# Designing a minibinder against a DUF1016 N-terminal domain

The target is a DUF1016 N-terminal domain-containing protein from Spirosomataceae.

Target sequence: MNKDKVSPLSFNEADYKEILDQAISQIRAARIHLARQVNSSRQSVYWNLGKLLSERQLEEGYGSGVVNQLSTDLKNEFPDMGLSPRNLWNMKRLYVRYYQAEQNCYKP

Starting binder sequence: MSEAERRELLLIRLRLLQARMIRVMKRQSELFDDGSSSEKQIDDIINAYVATAMAILRTKWAL

Modelled complex:
Amino acid sequence: MNKDKVSPLSFNEADYKEILDQAISQIRAARIHLARQVNSSRQSVYWNLGKLLSERQLEEGYGSGVVNQLSTDLKNEFPDMGLSPRNLWNMKRLYVRYYQAEQNCYKP
Amino acid sequence: MSEAERRELLLIRLRLLQARMIRVMKRQSELFDDGSSSEKQIDDIINAYVATAMAILRTKWAL
């Protein structure tokens, strides 16, 4: 009669799955454009992964385990894309600097 | 200078900035993919990308 209830997921596990799913979606969308605009596709990946890490407030102290696991899981899906933990942090740095500079760009 | 001339000069500037952005994006990919790139190289290419992007945005805003 009883079906198993959904496993008790920790806050971190549910959040991680959403982060992983969004990262995969962004990489697949960028690869659809790869045959047409190779450099633009790589920048789209960098931007969107950096945005994801920033919006989830992943920091090297707090979020390093999450980013290491994300790198592992993304490499399993996209083995040739250079998605090392160091590069994921570089993408976050790129996004944050762009976002901060953009806020000043629209000032009169 | 006429409005048409001002707009044409801004479009030329935009084209030159976009060509620069292509070169910056290529170099950024090379440095990101190279596991031996220094933190200074990474920092410098991120700054170049952001500066070029902001120049593009300001040029578009002036159009």

Every structure and every effect on binding described here is computed, not measured.

## The second helix and its surroundings

Round 1 changes binder Gln28 to Phe, Ile46 to Leu and Leu57 to Val, and the predicted hold on the target loosens sharply. Gln28 normally hydrogen-bonds to target Gln43, Ile46 rests on target Arg93, Leu94 and Arg97, and Leu57 hardly reaches the surface. The variant has no reliable placement, so we cannot say which change matters.

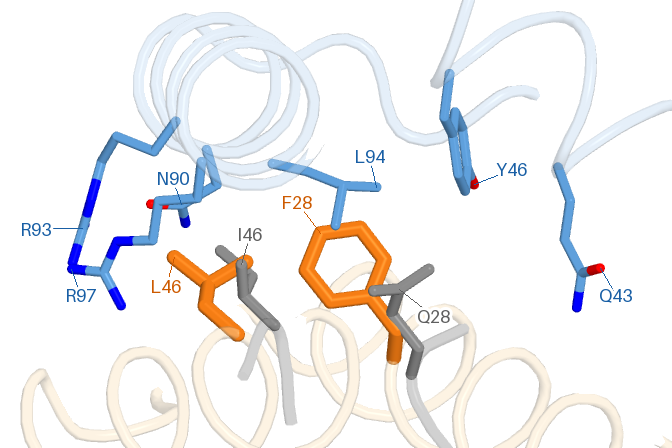
Ile46 to Leu and Gln28 to Phe near target Gln43, Arg93, Leu94 and Arg97, with old side chains gray, new ones orange and target residues blue. The close-ups each come from a single predicted structure, whose polar contacts are dashed; the text counts only contacts that most of the models share.

Round 2 looks at Ile46 to Asp, which badly impairs modelled binding. Again the binder cannot be placed with confidence. Target Arg93 and Arg97 might seem to invite an acid, but Ile46 probably uses their aliphatic stems, together with Leu94, as a hydrophobic seat where a short carboxylate fits poorly.

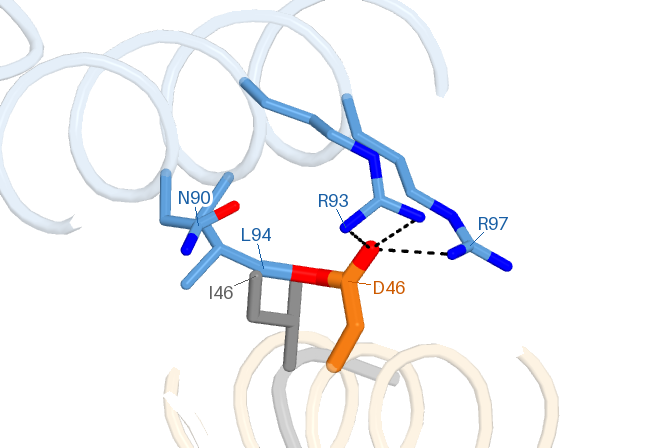
Ile46 to Asp beside target Asn90, Arg93, Leu94 and Arg97.

For Leu57 to Lys, in round 3, predicted binding improves. The leucine only grazes the target, whereas the lysine lies against target Glu102 and Cys105 and forms a salt bridge with Glu102. Its reach and complementary charge likely explain the gain. Lys57 joins the working design.

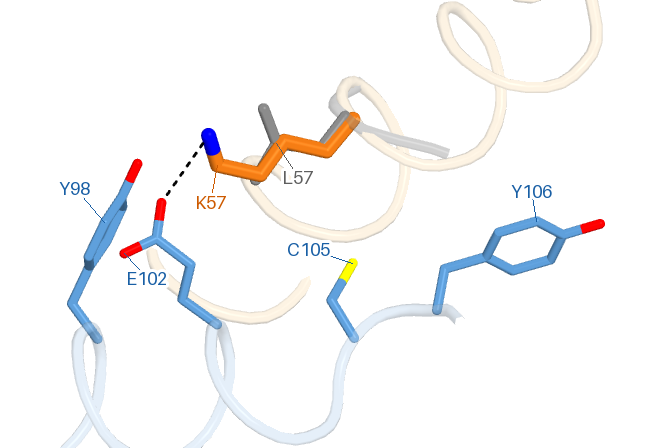
Leu57 to Lys with target Tyr98, Glu102, Cys105 and Tyr106.

With Val50 to Asp in round 4, the binder's grip is expected to weaken greatly. Val50 sits against target Arg97 and Tyr98, and the variant finds no dependable pose. As at position 46, the likely problem is burying a charge where a nonpolar group fits.

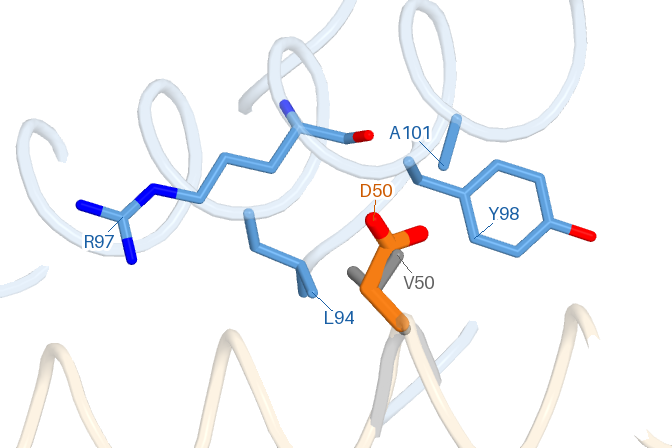
Val50 to Asp, overlaid on the earlier design's pose, among target Leu94, Arg97, Tyr98 and Ala101.

## The loop and the first helix

Round 5 examines Gly35 to Pro, which does not move predicted binding. Both residues make a backbone hydrogen bond to target Arg86, so the binder's loop apparently accepts the rigid ring. The working design keeps glycine.

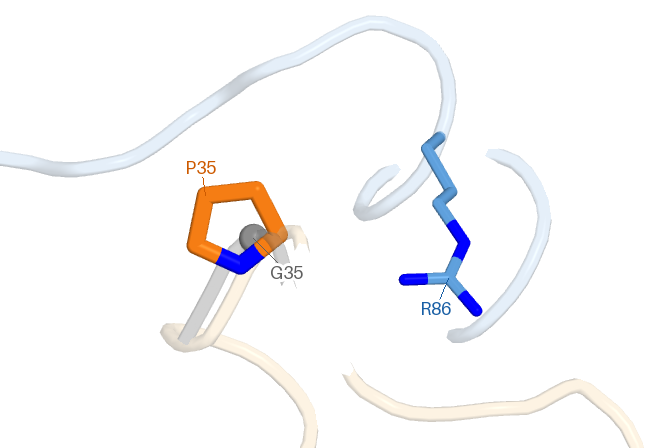
Gly35 to Pro next to target Arg86.

Round 6 brings Met25 to Leu, Asp33 to Ser and Lys57 to Asn, and computed binding deteriorates steeply. Leu25 still touches target Gln43, but Ser33 gives up the salt bridge to target Arg42. Asn57 trades the Glu102 bridge for a hydrogen bond to target Tyr98, and binder Ser29 loses its bond to target Tyr46. Removing the helpful lysine plausibly contributes, though the mutations cannot be separated.

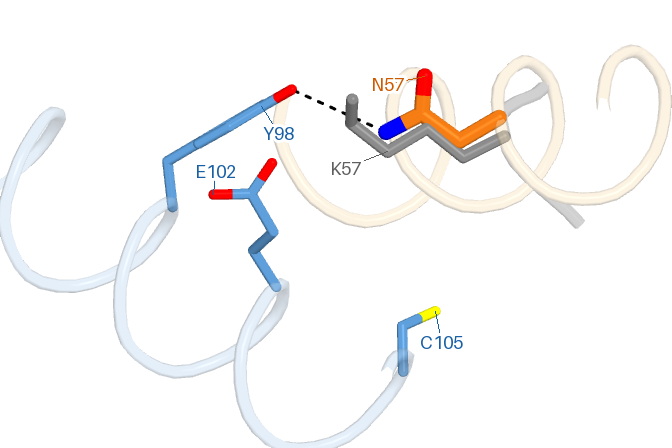
Lys57 to Asn with target Tyr98, Glu102 and Cys105.

When Asp34 becomes Glu in round 7, the modelled hold stays about the same. Either acid only brushes target Arg86, so the extra methylene buys nothing and Asp34 stays.

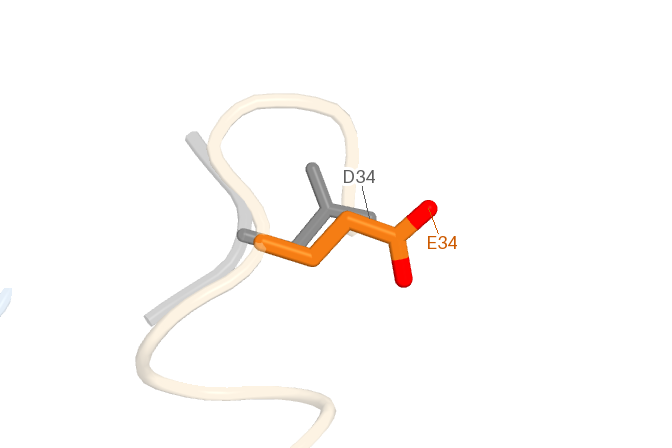
Asp34 to Glu, with no target residue near enough to draw.

Round 8 considers Asp33 to His, Asp43 to Gly and Trp61 to Ile, which together impair predicted binding. His33 swaps the bridge to target Arg42 for a hydrogen bond to the Met81 backbone and contact with Gly82. Gly43 cannot bridge to target Arg97, and glycine tends to destabilize helices. Ile61 retains target Tyr106 but loses Lys107 and Pro108, and the binder's Ser29 bond to Tyr46 disappears. Several of these losses could contribute.

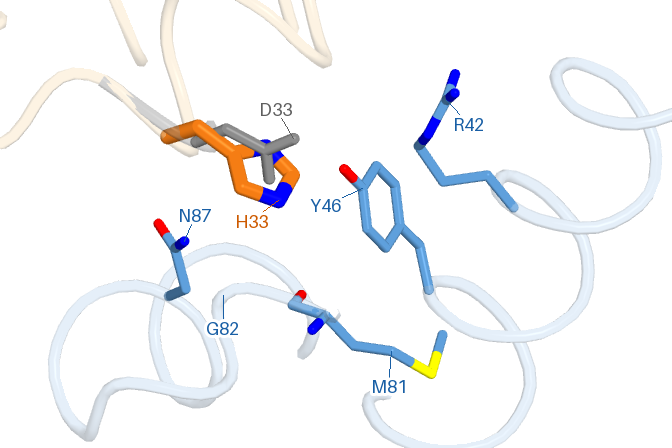
Asp33 to His near target Arg42, Tyr46, Met81, Gly82 and Asn87.

For Asp34 to Gln, in round 9, expected binding persists unchanged. Glutamine also just skims target Arg86, suggesting that charge here matters little. Binder Lys57 picks up contact with target Tyr106 without evident benefit, and the mutation is not kept.

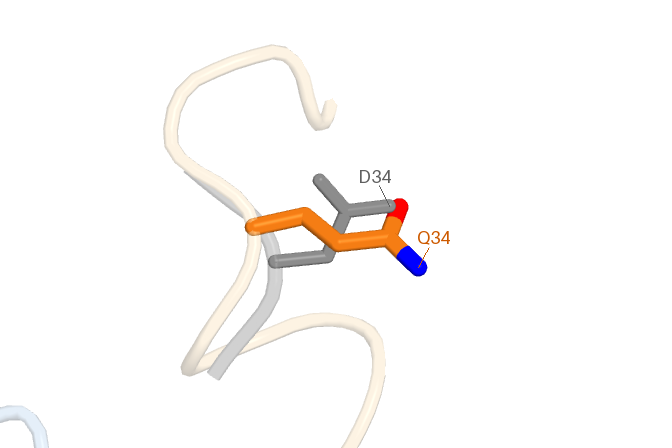
Asp34 to Gln, with no target residue within drawing range.

With Met25 to Gln in round 10, the predicted grip holds steady. Glutamine leans on target Gln43 as methionine does, and binder Lys57 adds contact with target Tyr98. The site seems indifferent to this rise in polarity, and Met25 remains.

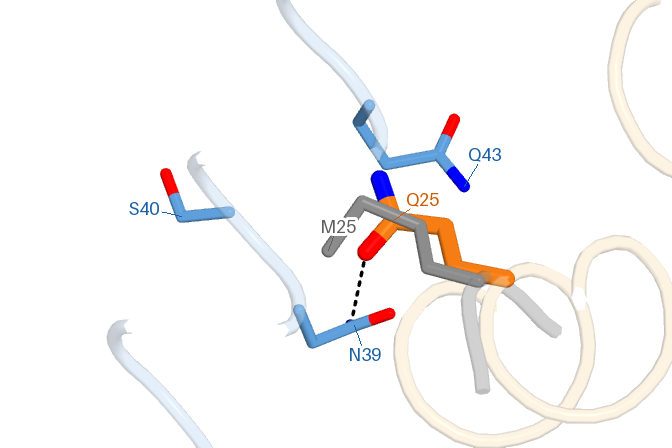
Met25 to Gln beside target Asn39, Ser40 and Gln43.

Round 11 looks at Met25 to Lys, which leaves modelled binding much as it is. The lysine nearly lets go of target Gln43, and its neighbours rearrange. Binder Gln28 and Phe32 reach target Leu94, Ser29 switches its hydrogen bond from Tyr46 to Gln43, Phe32 leaves Tyr46, and Tyr49 leaves Gln43. The gains may offset the losses. We keep methionine.

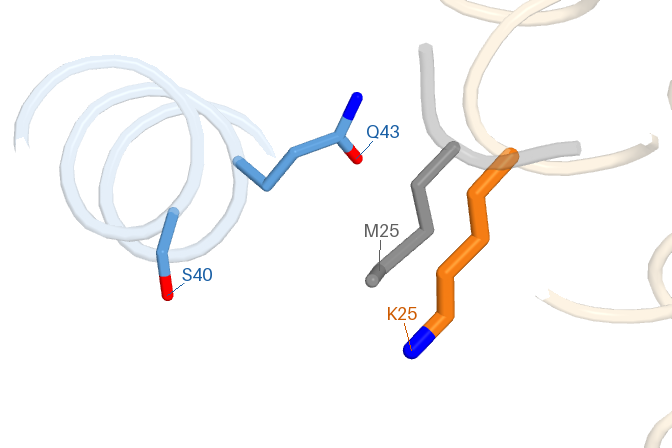
Met25 to Lys beside target Ser40 and Gln43.

Round 12 combines Gly35 to Met, Glu39 to Met and Ile46 to Val, and predicted binding falls a long way. There is no trustworthy pose to inspect. Methionine cannot reproduce Glu39's salt bridges to target Arg86 and Arg93, which makes that change a suspect, but the loop and the side chain resting on target Leu94 change too.

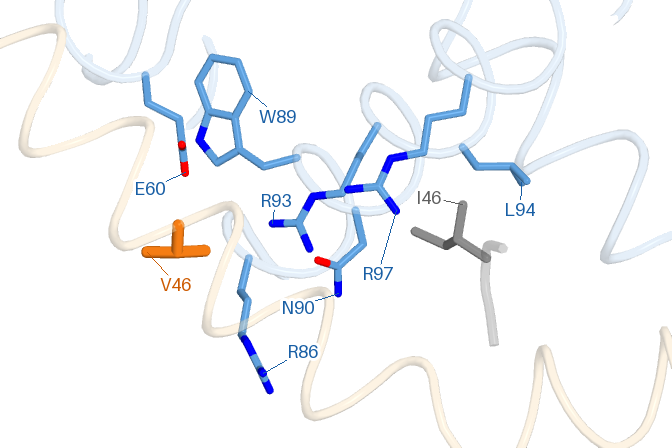
Ile46 to Val, superposed on the earlier design's pose, near target Asn90, Arg93, Leu94 and Arg97.

Once Asp33 becomes Phe in round 13, the computed hold is essentially unaltered. The ring replaces the salt bridge to target Arg42 with packing against Arg42, Met81 and Gly82. Among other shifts, binder Gln28 and Phe32 gain target Leu94, while Ser29 releases Tyr46. Neither that bridge nor the Ser29 bond appears indispensable, so their loss alone is unlikely to explain rounds 6 and 8. Asp33 stays.

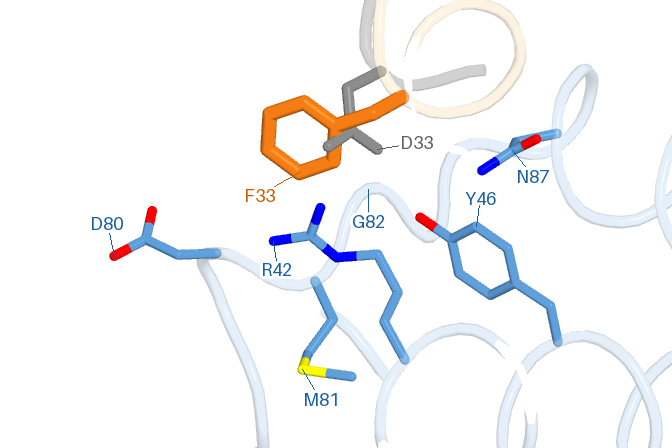
Asp33 to Phe with target Arg42, Tyr46, Met81 and Gly82.

Round 14 tests Ile22 to Glu, Gly35 to Pro and Ser37 to Ala, which together improve predicted binding. The contacts hardly explain it: Glu22 only skirts target Arg36 and Asn39, while Pro35 and Ala37 preserve the backbone hydrogen bonds to target Arg86. An acid near Arg36 or a better-organized loop could help, although Pro35 alone makes no difference in round 5. All three enter the working design.

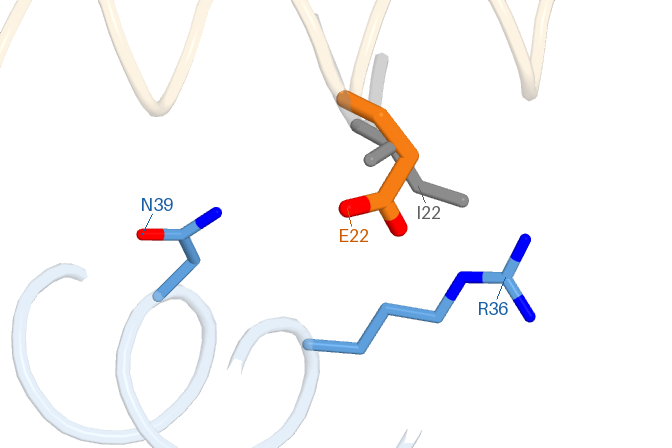
Ile22 to Glu near target Arg36 and Asn39.

## The face across both helices

For Phe32 to Asn, Asn47 to Glu and Lys57 to Trp, in round 15, modelled binding deteriorates sharply. Asn32 hydrogen-bonds to target Tyr46 and keeps Asn87, but loses the ring's contact with Asn90. Glu47 turns a hydrogen bond to target Arg97 into a salt bridge. Trp57 lies on target Cys105 and Tyr106, abandoning Glu102 and Tyr98, while binder Arg58 and Trp61 lose their packing. The new polar contacts evidently do not make up for the combined losses.

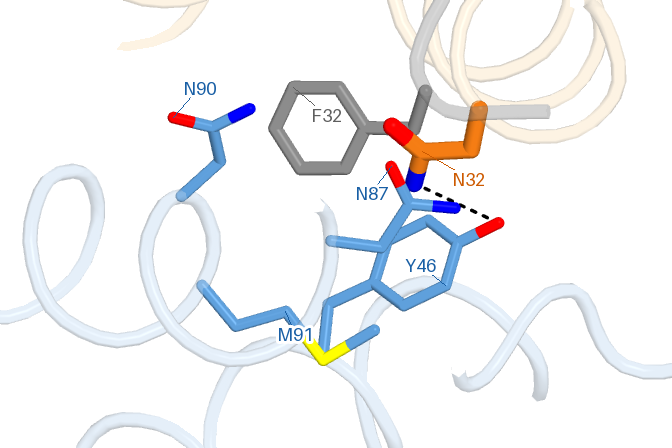
Phe32 to Asn among target Tyr46, Asn87, Asn90 and Met91.

With Glu39 to Asp, Ile46 to Phe and Tyr49 to Ile in round 16, the predicted grip slackens greatly. The shorter Asp39 reaches target Arg86 but no longer Arg93. Phe46 keeps the isoleucine's partners and adds target Asn90, whereas Ile49 retains Leu94 but loses Gln43 and Tyr98. The first helix also exchanges contacts around target Arg42 and Gln43. Lost reach and crowding by Phe46 are both possible causes.

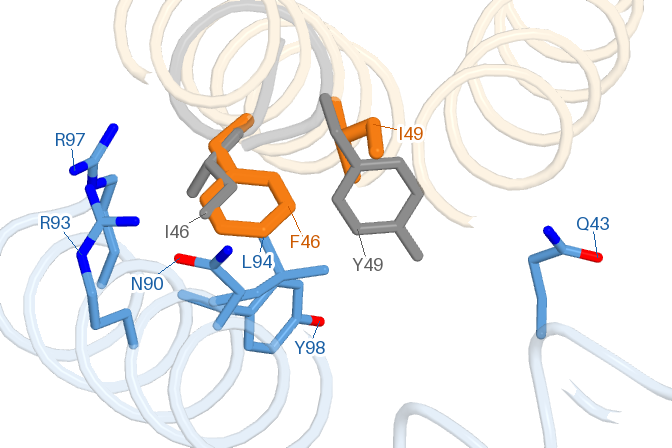
Ile46 to Phe and Tyr49 to Ile with target Gln43, Asn90, Arg93, Leu94, Arg97 and Tyr98.

Round 17 isolates Ile46 to Val, which has no appreciable effect on computed binding. Valine drops target Arg93 but still covers Leu94 and Arg97, so a smaller branched hydrophobe seems sufficient. That points to the methionines, or the combination, in round 12, although the background now differs. Ile46 is retained.

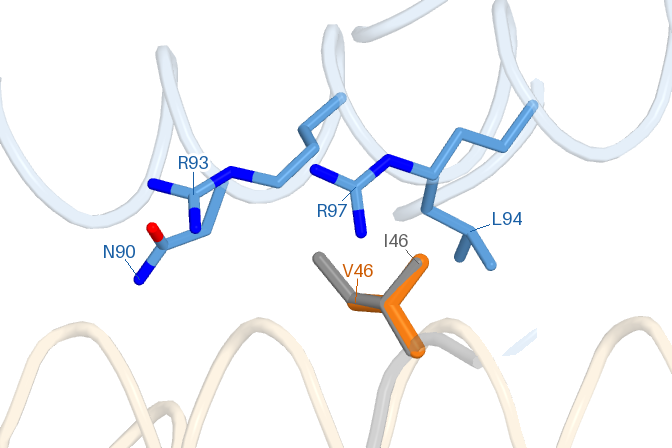
Ile46 to Val beside target Asn90, Arg93, Leu94 and Arg97.

For Gln41 to Glu, in round 18, predicted binding stays level. Neither side chain makes lasting contact with the target, so the added charge has no partner. The mutation is not carried forward.

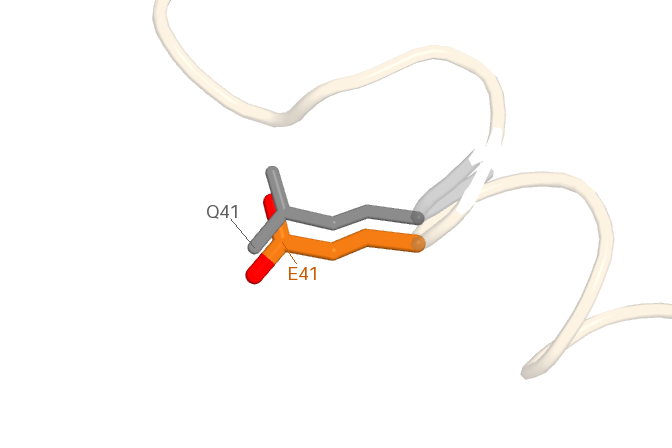
Gln41 to Glu, with no target residue close enough to show.

With Phe32 to Met, Glu39 to Leu and Asn47 to Tyr in round 19, the expected hold loosens severely. No convincing pose emerges. The changes remove the ring lying on target Tyr46, Asn87 and Asn90, the acid bridging Arg86 and Arg93, and the amide bonded to Arg97. Any of them could be responsible.

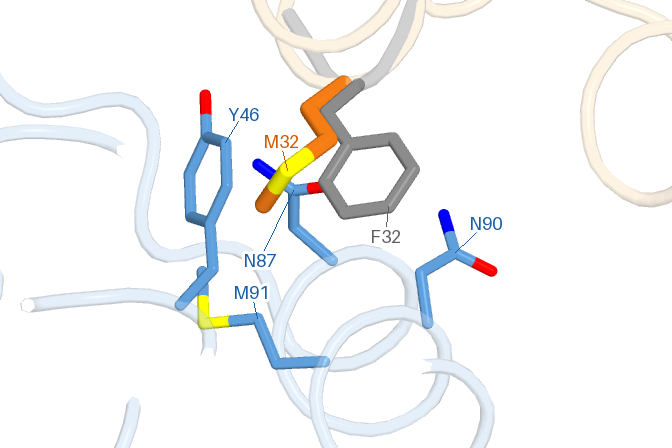
Phe32 to Met, laid over the earlier design's pose, with target Tyr46, Asn87, Asn90 and Met91.

## The whole interface

The best design is the one from round 14, carrying Glu22, Pro35, Ala37 and Lys57. Its predicted binding is far better than the starting binder's, and its interface is modelled with confidence.

Final binder sequence: MSEAERRELLLIRLRLLQARMERVMKRQSELFDDPSASEKQIDDIINAYVATAMAIKRTKWAL

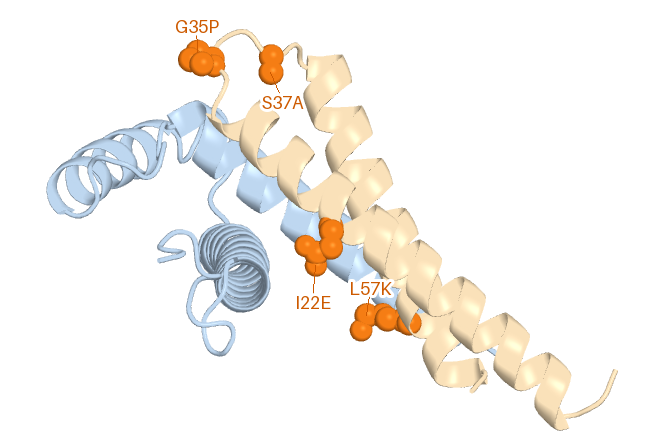
The final complex, with the target pale blue, the binder pale orange and side chains that differ from the start as orange spheres.

The predictions favor a nonpolar centre on the binder's second helix, with Ile or Val at 46 and Val at 50 covering target Leu94, Arg97 and Tyr98. Asp at either position is strongly disfavored despite the nearby arginines. Binder Tyr49, Ala53 and Met54 extend this packing over Tyr98.

Around that centre, the models favor complementary charges. The clearest case is binder Lys57 against target Glu102. Binder Glu39 and Asp43 pair with target Arg86, Arg93 and Arg97, while Phe32 lies on target Tyr46, Asn87 and Asn90. Replacing those three, or Tyr49, goes with poorer predictions, but only in combinations, so the case for keeping each is less certain.

Binder positions 25, 33, 34 and 41 tolerate the single substitutions tried, and Glu22, Pro35 and Ala37 are favored as a set. The predictions argue for keeping the loop's backbone bonds to target Arg86, keeping acids out of the nonpolar centre, and not trading away several of the surrounding salt bridges and aromatic contacts at once.